Client: My target is a DUF6378 domain-containing protein from Pasteurellaceae, possibly one domain of it: MTTKTNEILNQWQSTYGEFDATAKVSQEIKSTIDKHSESLNARQREALEMIATKMARILTGDPVYKDNWQDIAGYALLGGDLYSSSSIEKGMIKGRLE

My starting minibinder is: QSRKERLLEFFRKNLRHAERLLAFVREKHAAGGFESEEDFEKFENFAKRQIAETEREIRIVEAMP

In silico complex, binder last:
């Protein structure tokens, strides 16, 4: 790995967590999702899979980095089919969608 | 299976998930499911950003020894 690639990797991992640790935690959460997902449709399953990845970043990386939390909100709106014009729902994801 | 191969498998699966969610956003748009074009663009851009983020992760892992 080049010096520039090492710098990019280190910066990414300081915010989002070390890749091996994040992958392990994500796979643990996804395993639980898989065990209990029989009644989920494809959209709901895909959204929960990505929520699990963002949870893993929070748990292994910088827990105050708000983009991870905003991304969970975005995936929750997609998985829950929550596209209604409720001002509360739009306000919850506004920062990440803009 | 090597560390690099495990990480590529993990991130490539995440990429497929993000791509499927973009497809769901586009299917909903084609069915008239968004209240406005602005709402569609926000969700489409959100999904595109997730794909780009995962593609960057894959590129970083591909550069590993």
């Amino acid at each position: 790995m080049t010096t520039k690639t090492n710098e990019i990797l280190n910066q990414w991992q300081s915010t989002y967590g070390e890749f091996d640790a994040t992958a392990k935690v994500s796979q643990e959460i996804k395993s639980t999702i898989d065990k209990h997902s029989e009644s989920l449709n494809a959209r709901q399953r895909e959204a929960l899979e990505m929520i699990a990845t963002k949870m893993a970043r929070i748990l292994t990386g910088d827990p105050v980095y708000k983009d991870n939390w905003q991304d969970i909100a975005g995936y929750a709106l997609l998985g829950g089919d929550l596209y209604s014009s409720s001002s509360i729902e739009k306000g919850m994801i506004k920062g990440r969608l803009e | 299976q090597s560390r690099k191969e495990r990480l590529l498998e993990f991130f490539r699966k995440n990429l497929r998930h993000a791509e499927r969610l973009l497809a769901f956003v586009r299917e909903k748009h084609a069915a008239g499911g968004f209240e406005s074009e602005e709402d569609f663009e926000k969700f489409e851009n959100f999904a595109k950003r997730q794909i780009a983020e995962t593609e960057r992760e894959i590129r970083i892992v591909e550069a590993m020894p």

How does it sit?

Consultant: Every structure and binding effect here is computed, not measured. The binder lays two helices against a mostly helical surface. Its Leu7, Phe11, Ile60, Val61 and Met64 gather around target Phe19. In the middle, binder Leu21, Phe46 and Gln50 meet target Tyr75, while the loop and neighboring helical turns reach target Asp81, Tyr83 and Ser84.

Client: Does H17K+E57L sacrifice binding strength?

Consultant: Yes, predicted strength falls. On the first helix, Lys17 trades histidine's hydrogen bond for salt bridges to target Glu46 and Glu49. On the second, Leu57 keeps the packing but loses glutamate's hydrogen bond to target Trp12 and salt bridge to Arg57. That loss may outweigh the gain, though neither substitution is isolated.

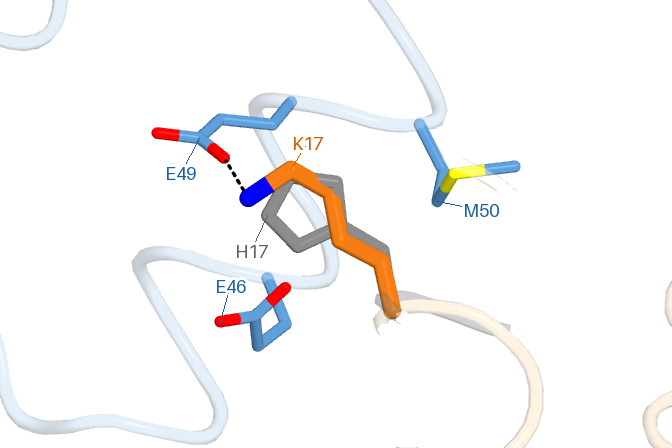
H17K beside target Glu46, Glu49 and Met50, with the old side chain gray, the new one orange and target residues blue. Throughout, dashed lines are the polar contacts of just the one model drawn; the text follows the consensus of the predictions, so the two can differ.

Client: Is the Q50E variant worse at binding than the parent?

Consultant: Yes, it is predicted to be worse. Gln50, midway along the second helix, hydrogen-bonds to target Lys54, Asp71 and Tyr75. Glutamate keeps the Tyr75 bond and pairs with Lys54, but puts negative charge beside Asp71. A neutral amide, which both donates and accepts hydrogen bonds, probably suits these mixed charges better.

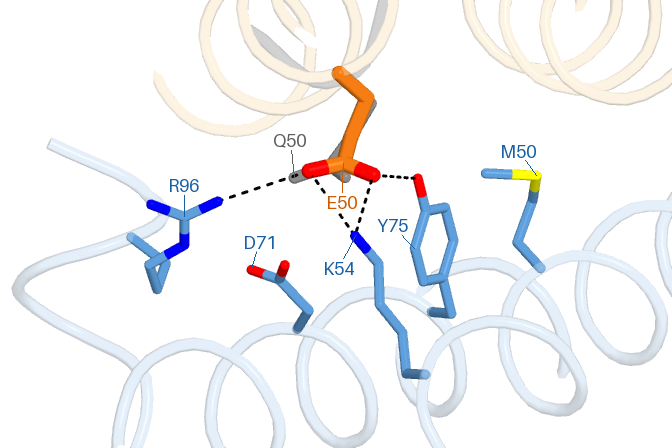
Q50E with target Lys54, Asp71 and Tyr75.

Client: Does R3Y+E35V improve recognition of the target?

Consultant: No, modelled recognition worsens. Near the binder's N-terminus, Arg3 forms salt bridges with target Glu18 and Asp20, whereas tyrosine only grazes the surface. In the loop, Val35 loses glutamate's contact with target Ser84. Either change could be responsible.

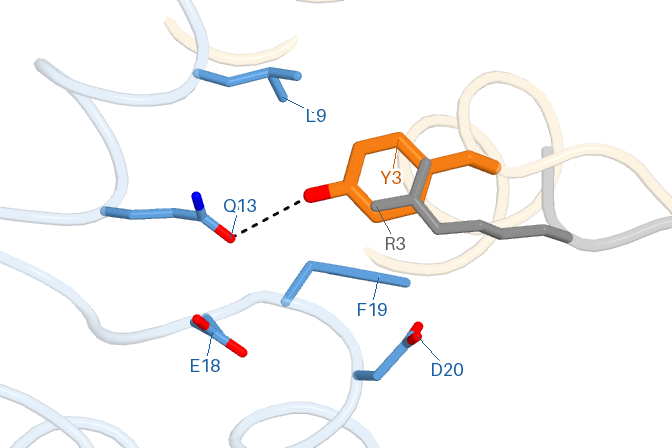
R3Y near target Gln13, Glu18, Phe19 and Asp20.

Client: Were the binder to carry K28M, how would it fare?

Consultant: Likely worse than the parent, by prediction. Methionine, late in the first helix, still rests against target Tyr83 but cannot replace lysine's salt bridge to Asp81. With the other contacts unchanged, the charge appears to matter.

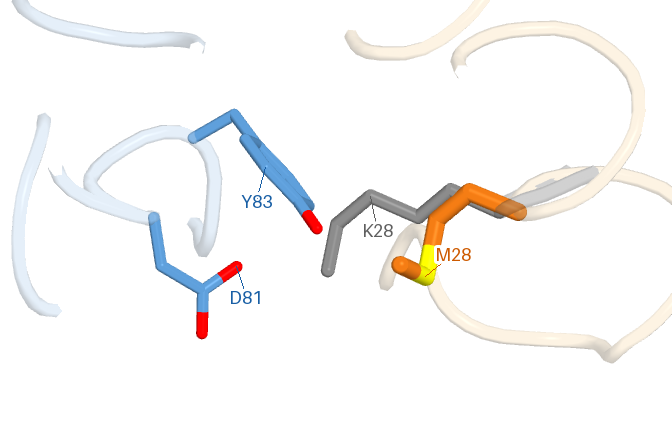
K28M with target Asp81 and Tyr83.

Client: Does K42R+F43A cost binding strength?

Consultant: No, computed strength improves, and this becomes the parent. Early in the second helix, Lys42 touches target Leu97, and Phe43 touches Leu77, Leu78, Tyr83 and Leu97. Their replacements both settle against Tyr83, while binder Asp39 gains contact with target Ser84. Removing the ring may let this end seat differently, but the credit belongs to the pair.

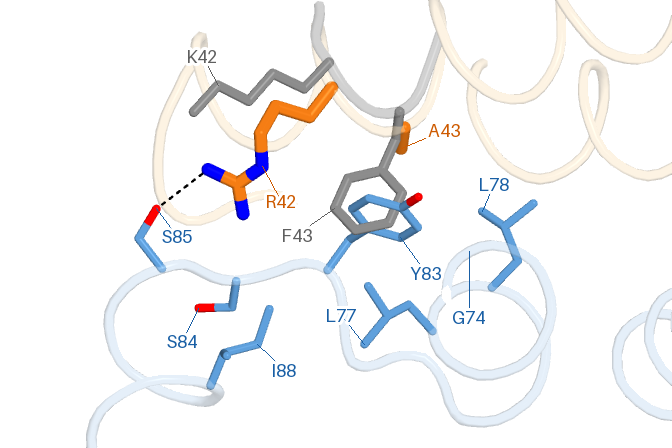
K42R+F43A with target Leu77, Leu78, Tyr83 and Ser84.

Client: Does R3Q+F46W bind less well than this new parent?

Consultant: Yes, the prediction is weaker. Gln3 gives up the salt bridge to target Asp20 and lies against Tyr16. Trp46 keeps phenylalanine's contacts with target Asp71, Gly74, Tyr75 and Leu78 and adds Leu97. The larger ring may fit less comfortably, although its effect cannot be separated from that of Gln3.

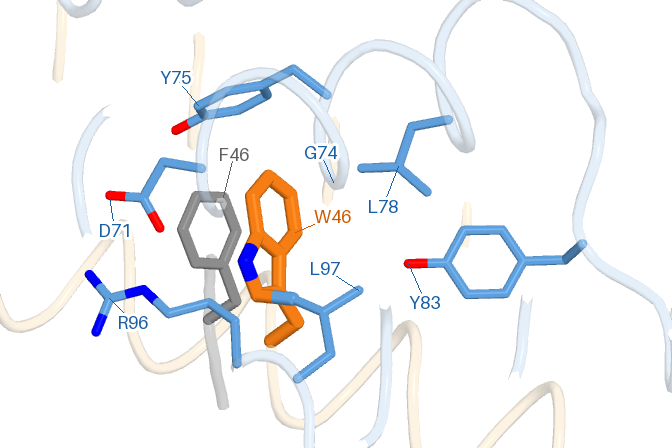
F46W with target Asp71, Gly74, Tyr75, Leu78 and Leu97.

Client: Does F24M give better recognition?

Consultant: No, predicted recognition is far worse. Methionine on the first helix touches target Ala42 and Arg43, just as phenylalanine does. Binder Leu21 slips off target Ala47, and binder Arg42 off Tyr83, but such modest shifts do not explain so large a drop.

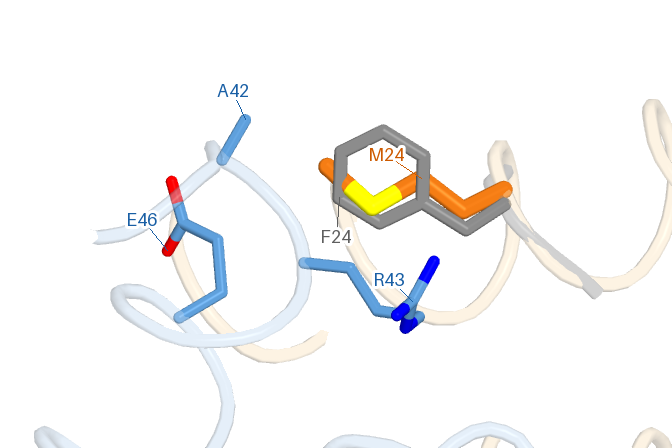
F24M with target Ala42, Arg43 and Glu46.

Client: How would the binder fare with F10Y?

Consultant: It is expected to do better, so Tyr10 is carried forward. The ring, on the first helix, still lies across target Ala23, Ser26 and Gln27, and its new hydroxyl hydrogen-bonds to Ser26. The gain plausibly comes from adding a polar bond without giving up packing.

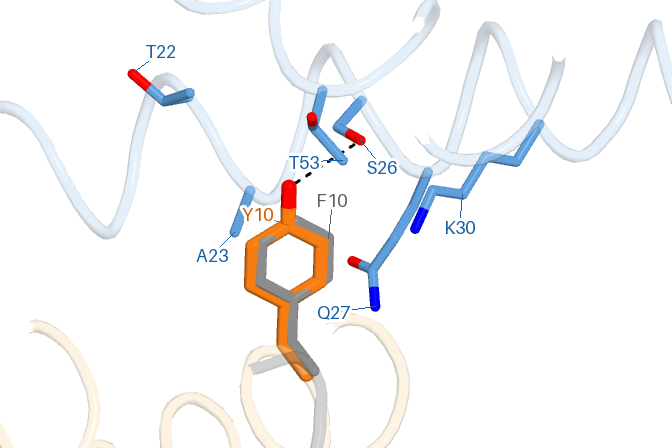
F10Y with target Ala23, Ser26 and Gln27.

Client: Does A18L weaken binding?

Consultant: No, modelled binding strengthens, and Leu18 joins the parent. Alanine, midway along the first helix, hardly reaches target Met50. Leucine packs against both Met50 and Tyr75, probably filling a hydrophobic space that a methyl group leaves open.

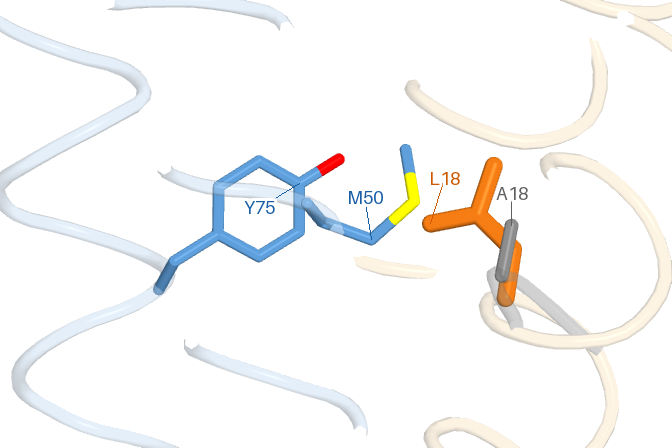
A18L with target Met50 and Tyr75.

Client: Is L18K+L21K worse than the parent?

Consultant: Yes, far worse in the prediction, with no reliable bound arrangement to inspect. The parent's leucines cover target Met50, Tyr75, Ala47 and part of Glu46. Burying charged groups on that largely nonpolar patch is probably costly, though the individual effects are unknown.

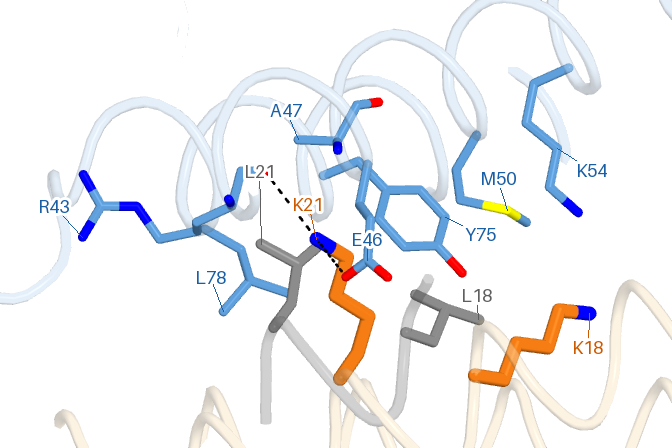
L18K+L21K with target Glu46, Ala47, Met50 and Tyr75.

Client: Does E35D+Q50Y enhance recognition?

Consultant: No, computed recognition declines. The shorter Asp35 loses its contact with target Ser84. Tyr50 packs against target Lys54 and Asp71 and hydrogen-bonds to Asp71, but loses glutamine's bond to Tyr75. That fits a preference for glutamine, although the loop change may contribute.

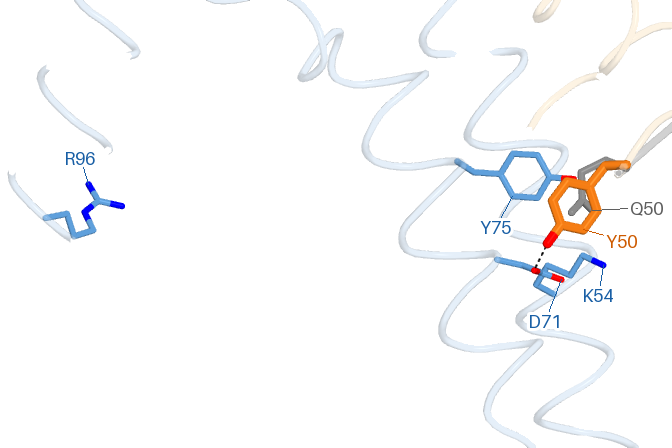
Q50Y with target Lys54, Asp71 and Tyr75.

Client: What would you expect with H17T?

Consultant: Predicted binding is on par with the parent, which stays unchanged. Threonine keeps contact with target Glu46 and Met50 but loses Glu49 and the hydrogen bond to Glu46. That bond therefore looks dispensable.

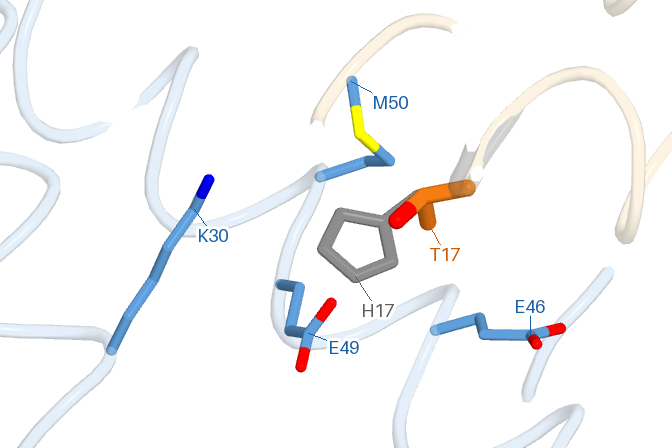
H17T with target Glu46, Glu49 and Met50.

Client: Does F24K sacrifice strength?

Consultant: No, modelled strength is about the same. In this parent, Phe24 rests against target Arg43, while lysine only brushes Ala42. The ring evidently is not essential here, which leaves methionine's large drop in an earlier parent unexplained.

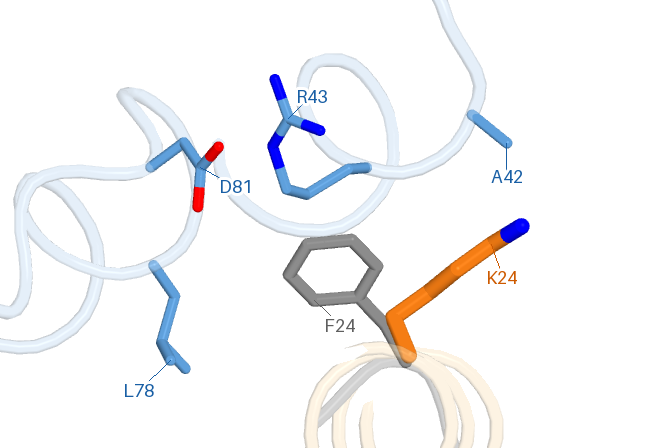
F24K near target Ala42 and Arg43.

Client: Is the R3E+A63D variant a poorer binder?

Consultant: No, the predictions are comparable. Glu3 loses the salt bridge to target Asp20 but hydrogen-bonds to Tyr16. At the end of the second helix, Asp63 largely loses alanine's contact with target Trp12. Tolerating a charge reversal suggests that Arg3 is not essential, and cautions against blaming its loss for the earlier paired declines.

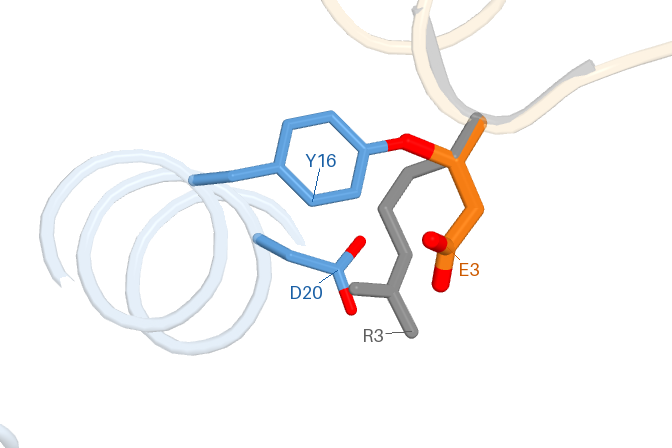
R3E with target Tyr16 and Asp20.

Client: Does F11V+Q50F improve recognition?

Consultant: No, recognition is predicted to worsen. Val11, on the first helix, no longer reaches target Phe19. Phe50 packs against target Lys54, Asp71 and Tyr75, but its ring cannot make glutamine's hydrogen bonds. Either loss could account for the result.

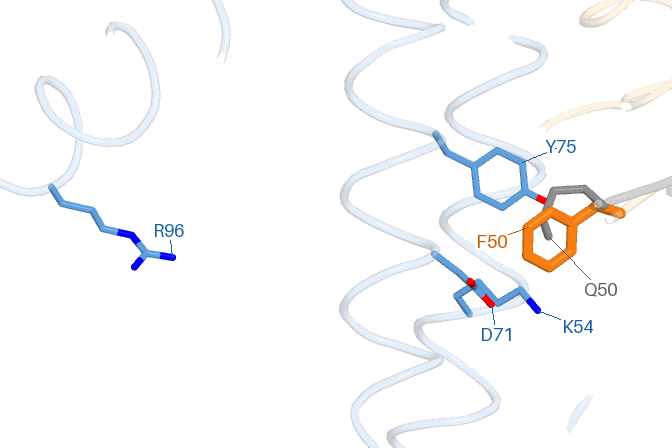
Q50F with target Lys54, Asp71 and Tyr75.

Client: Were the binder to carry F24I+K28R, how would it compare?

Consultant: Likely level with the parent, as modelled. Ile24 keeps contact with target Arg43 and adds Ala42, while Arg28 preserves the salt bridge to Asp81. Alongside K28M, this suggests that position 28 needs a positive charge more than lysine specifically.

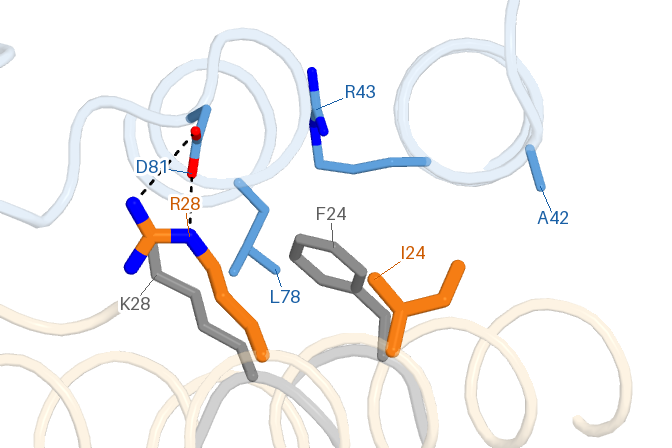
F24I+K28R with target Ala42, Arg43 and Asp81.

Client: Does M64L give up any strength?

Consultant: No, computed strength is essentially preserved. At the binder's tail, leucine keeps methionine's contacts with target Trp12, Thr15 and Tyr16 but misses Phe19. Other binder residues still cover that ring, which may explain the tolerance.

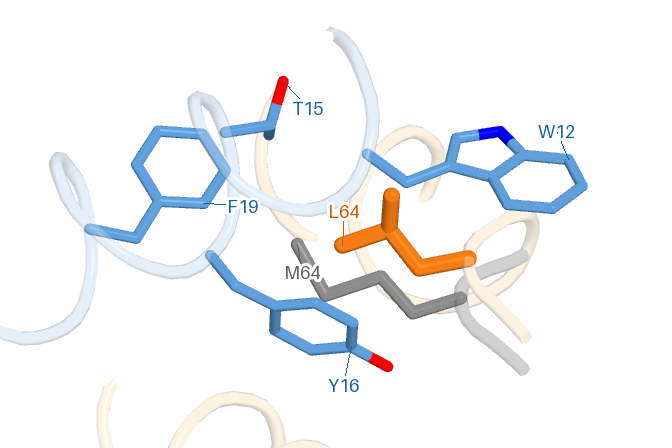
M64L with target Trp12, Thr15, Tyr16 and Phe19.

Client: Is F34G worse than the parent?

Consultant: No, they are predicted to be comparable. Phe34 in the loop leans on target Tyr83, whereas glycine makes no lasting contact. The ring seems to add little, perhaps because binder Asp39, Arg42 and Ala43 also meet Tyr83 in the parent.

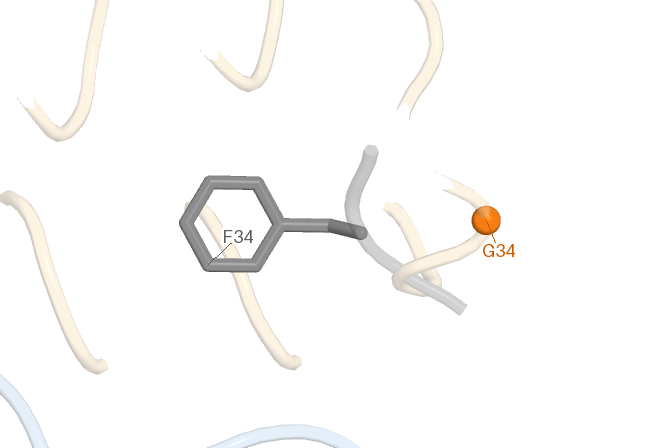
F34G, with the old binder laid onto the new pose and no target residue close enough to draw.

Client: Does I60V confer improved recognition?

Consultant: No, modelled recognition is about unchanged. Valine is slightly smaller, but still packs against target Phe19 from late in the second helix. Either branched hydrophobic side chain seems sufficient.

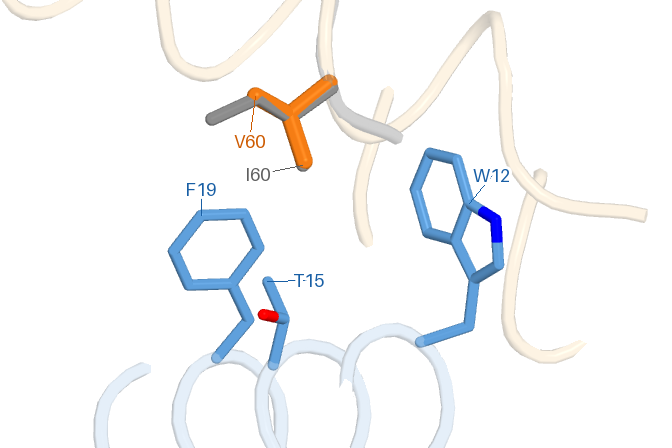
I60V with target Trp12, Thr15 and Phe19.

Client: Which design comes out best overall?

Consultant: The one carrying F10Y+A18L+K42R+F43A, whose predicted binding is far better than the start's, with a confidently modelled interface: QSRKERLLEYFRKNLRHLERLLAFVREKHAAGGFESEEDFERAENFAKRQIAETEREIRIVEAMP

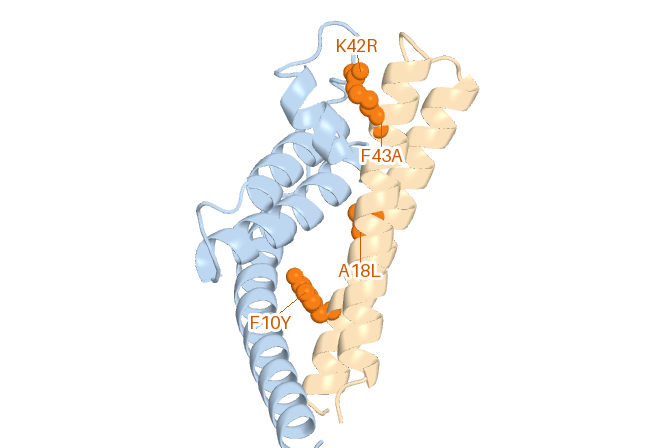
The final complex, with the target pale blue, the binder pale orange and side chains that differ from the start as orange spheres.

Client: So what does this target want from a binder?

Consultant: The predictions favor a hydrophobic center, with binder Leu18 and Leu21 over target Met50, Ala47 and Tyr75, and Phe46 against Gly74, Tyr75 and Leu78. Binder Leu7, Phe11, Ile60 and Val61 cover target Phe19, although only position 60 is varied alone, and it accepts valine.

Around that packing, they favor well-matched polar groups on the binder: Tyr10 for target Ser26, neutral Gln50 for Asp71 and Tyr75, and a positive residue at 28 for Asp81. Near target Tyr83, they prefer Arg42 together with the small Ala43. Binder positions 3, 17, 34, 63 and 64 tolerate some change without a predicted gain, as does 24, methionine excepted.

Above all, the predictions argue against lysines at both 18 and 21, and against methionine at 24. They also disfavor an acid at 50 and removing the charge at 28. Aromatics at 50, valine at 11, tryptophan at 46 and leucine at 57 deserve caution, but each appears only alongside another substitution.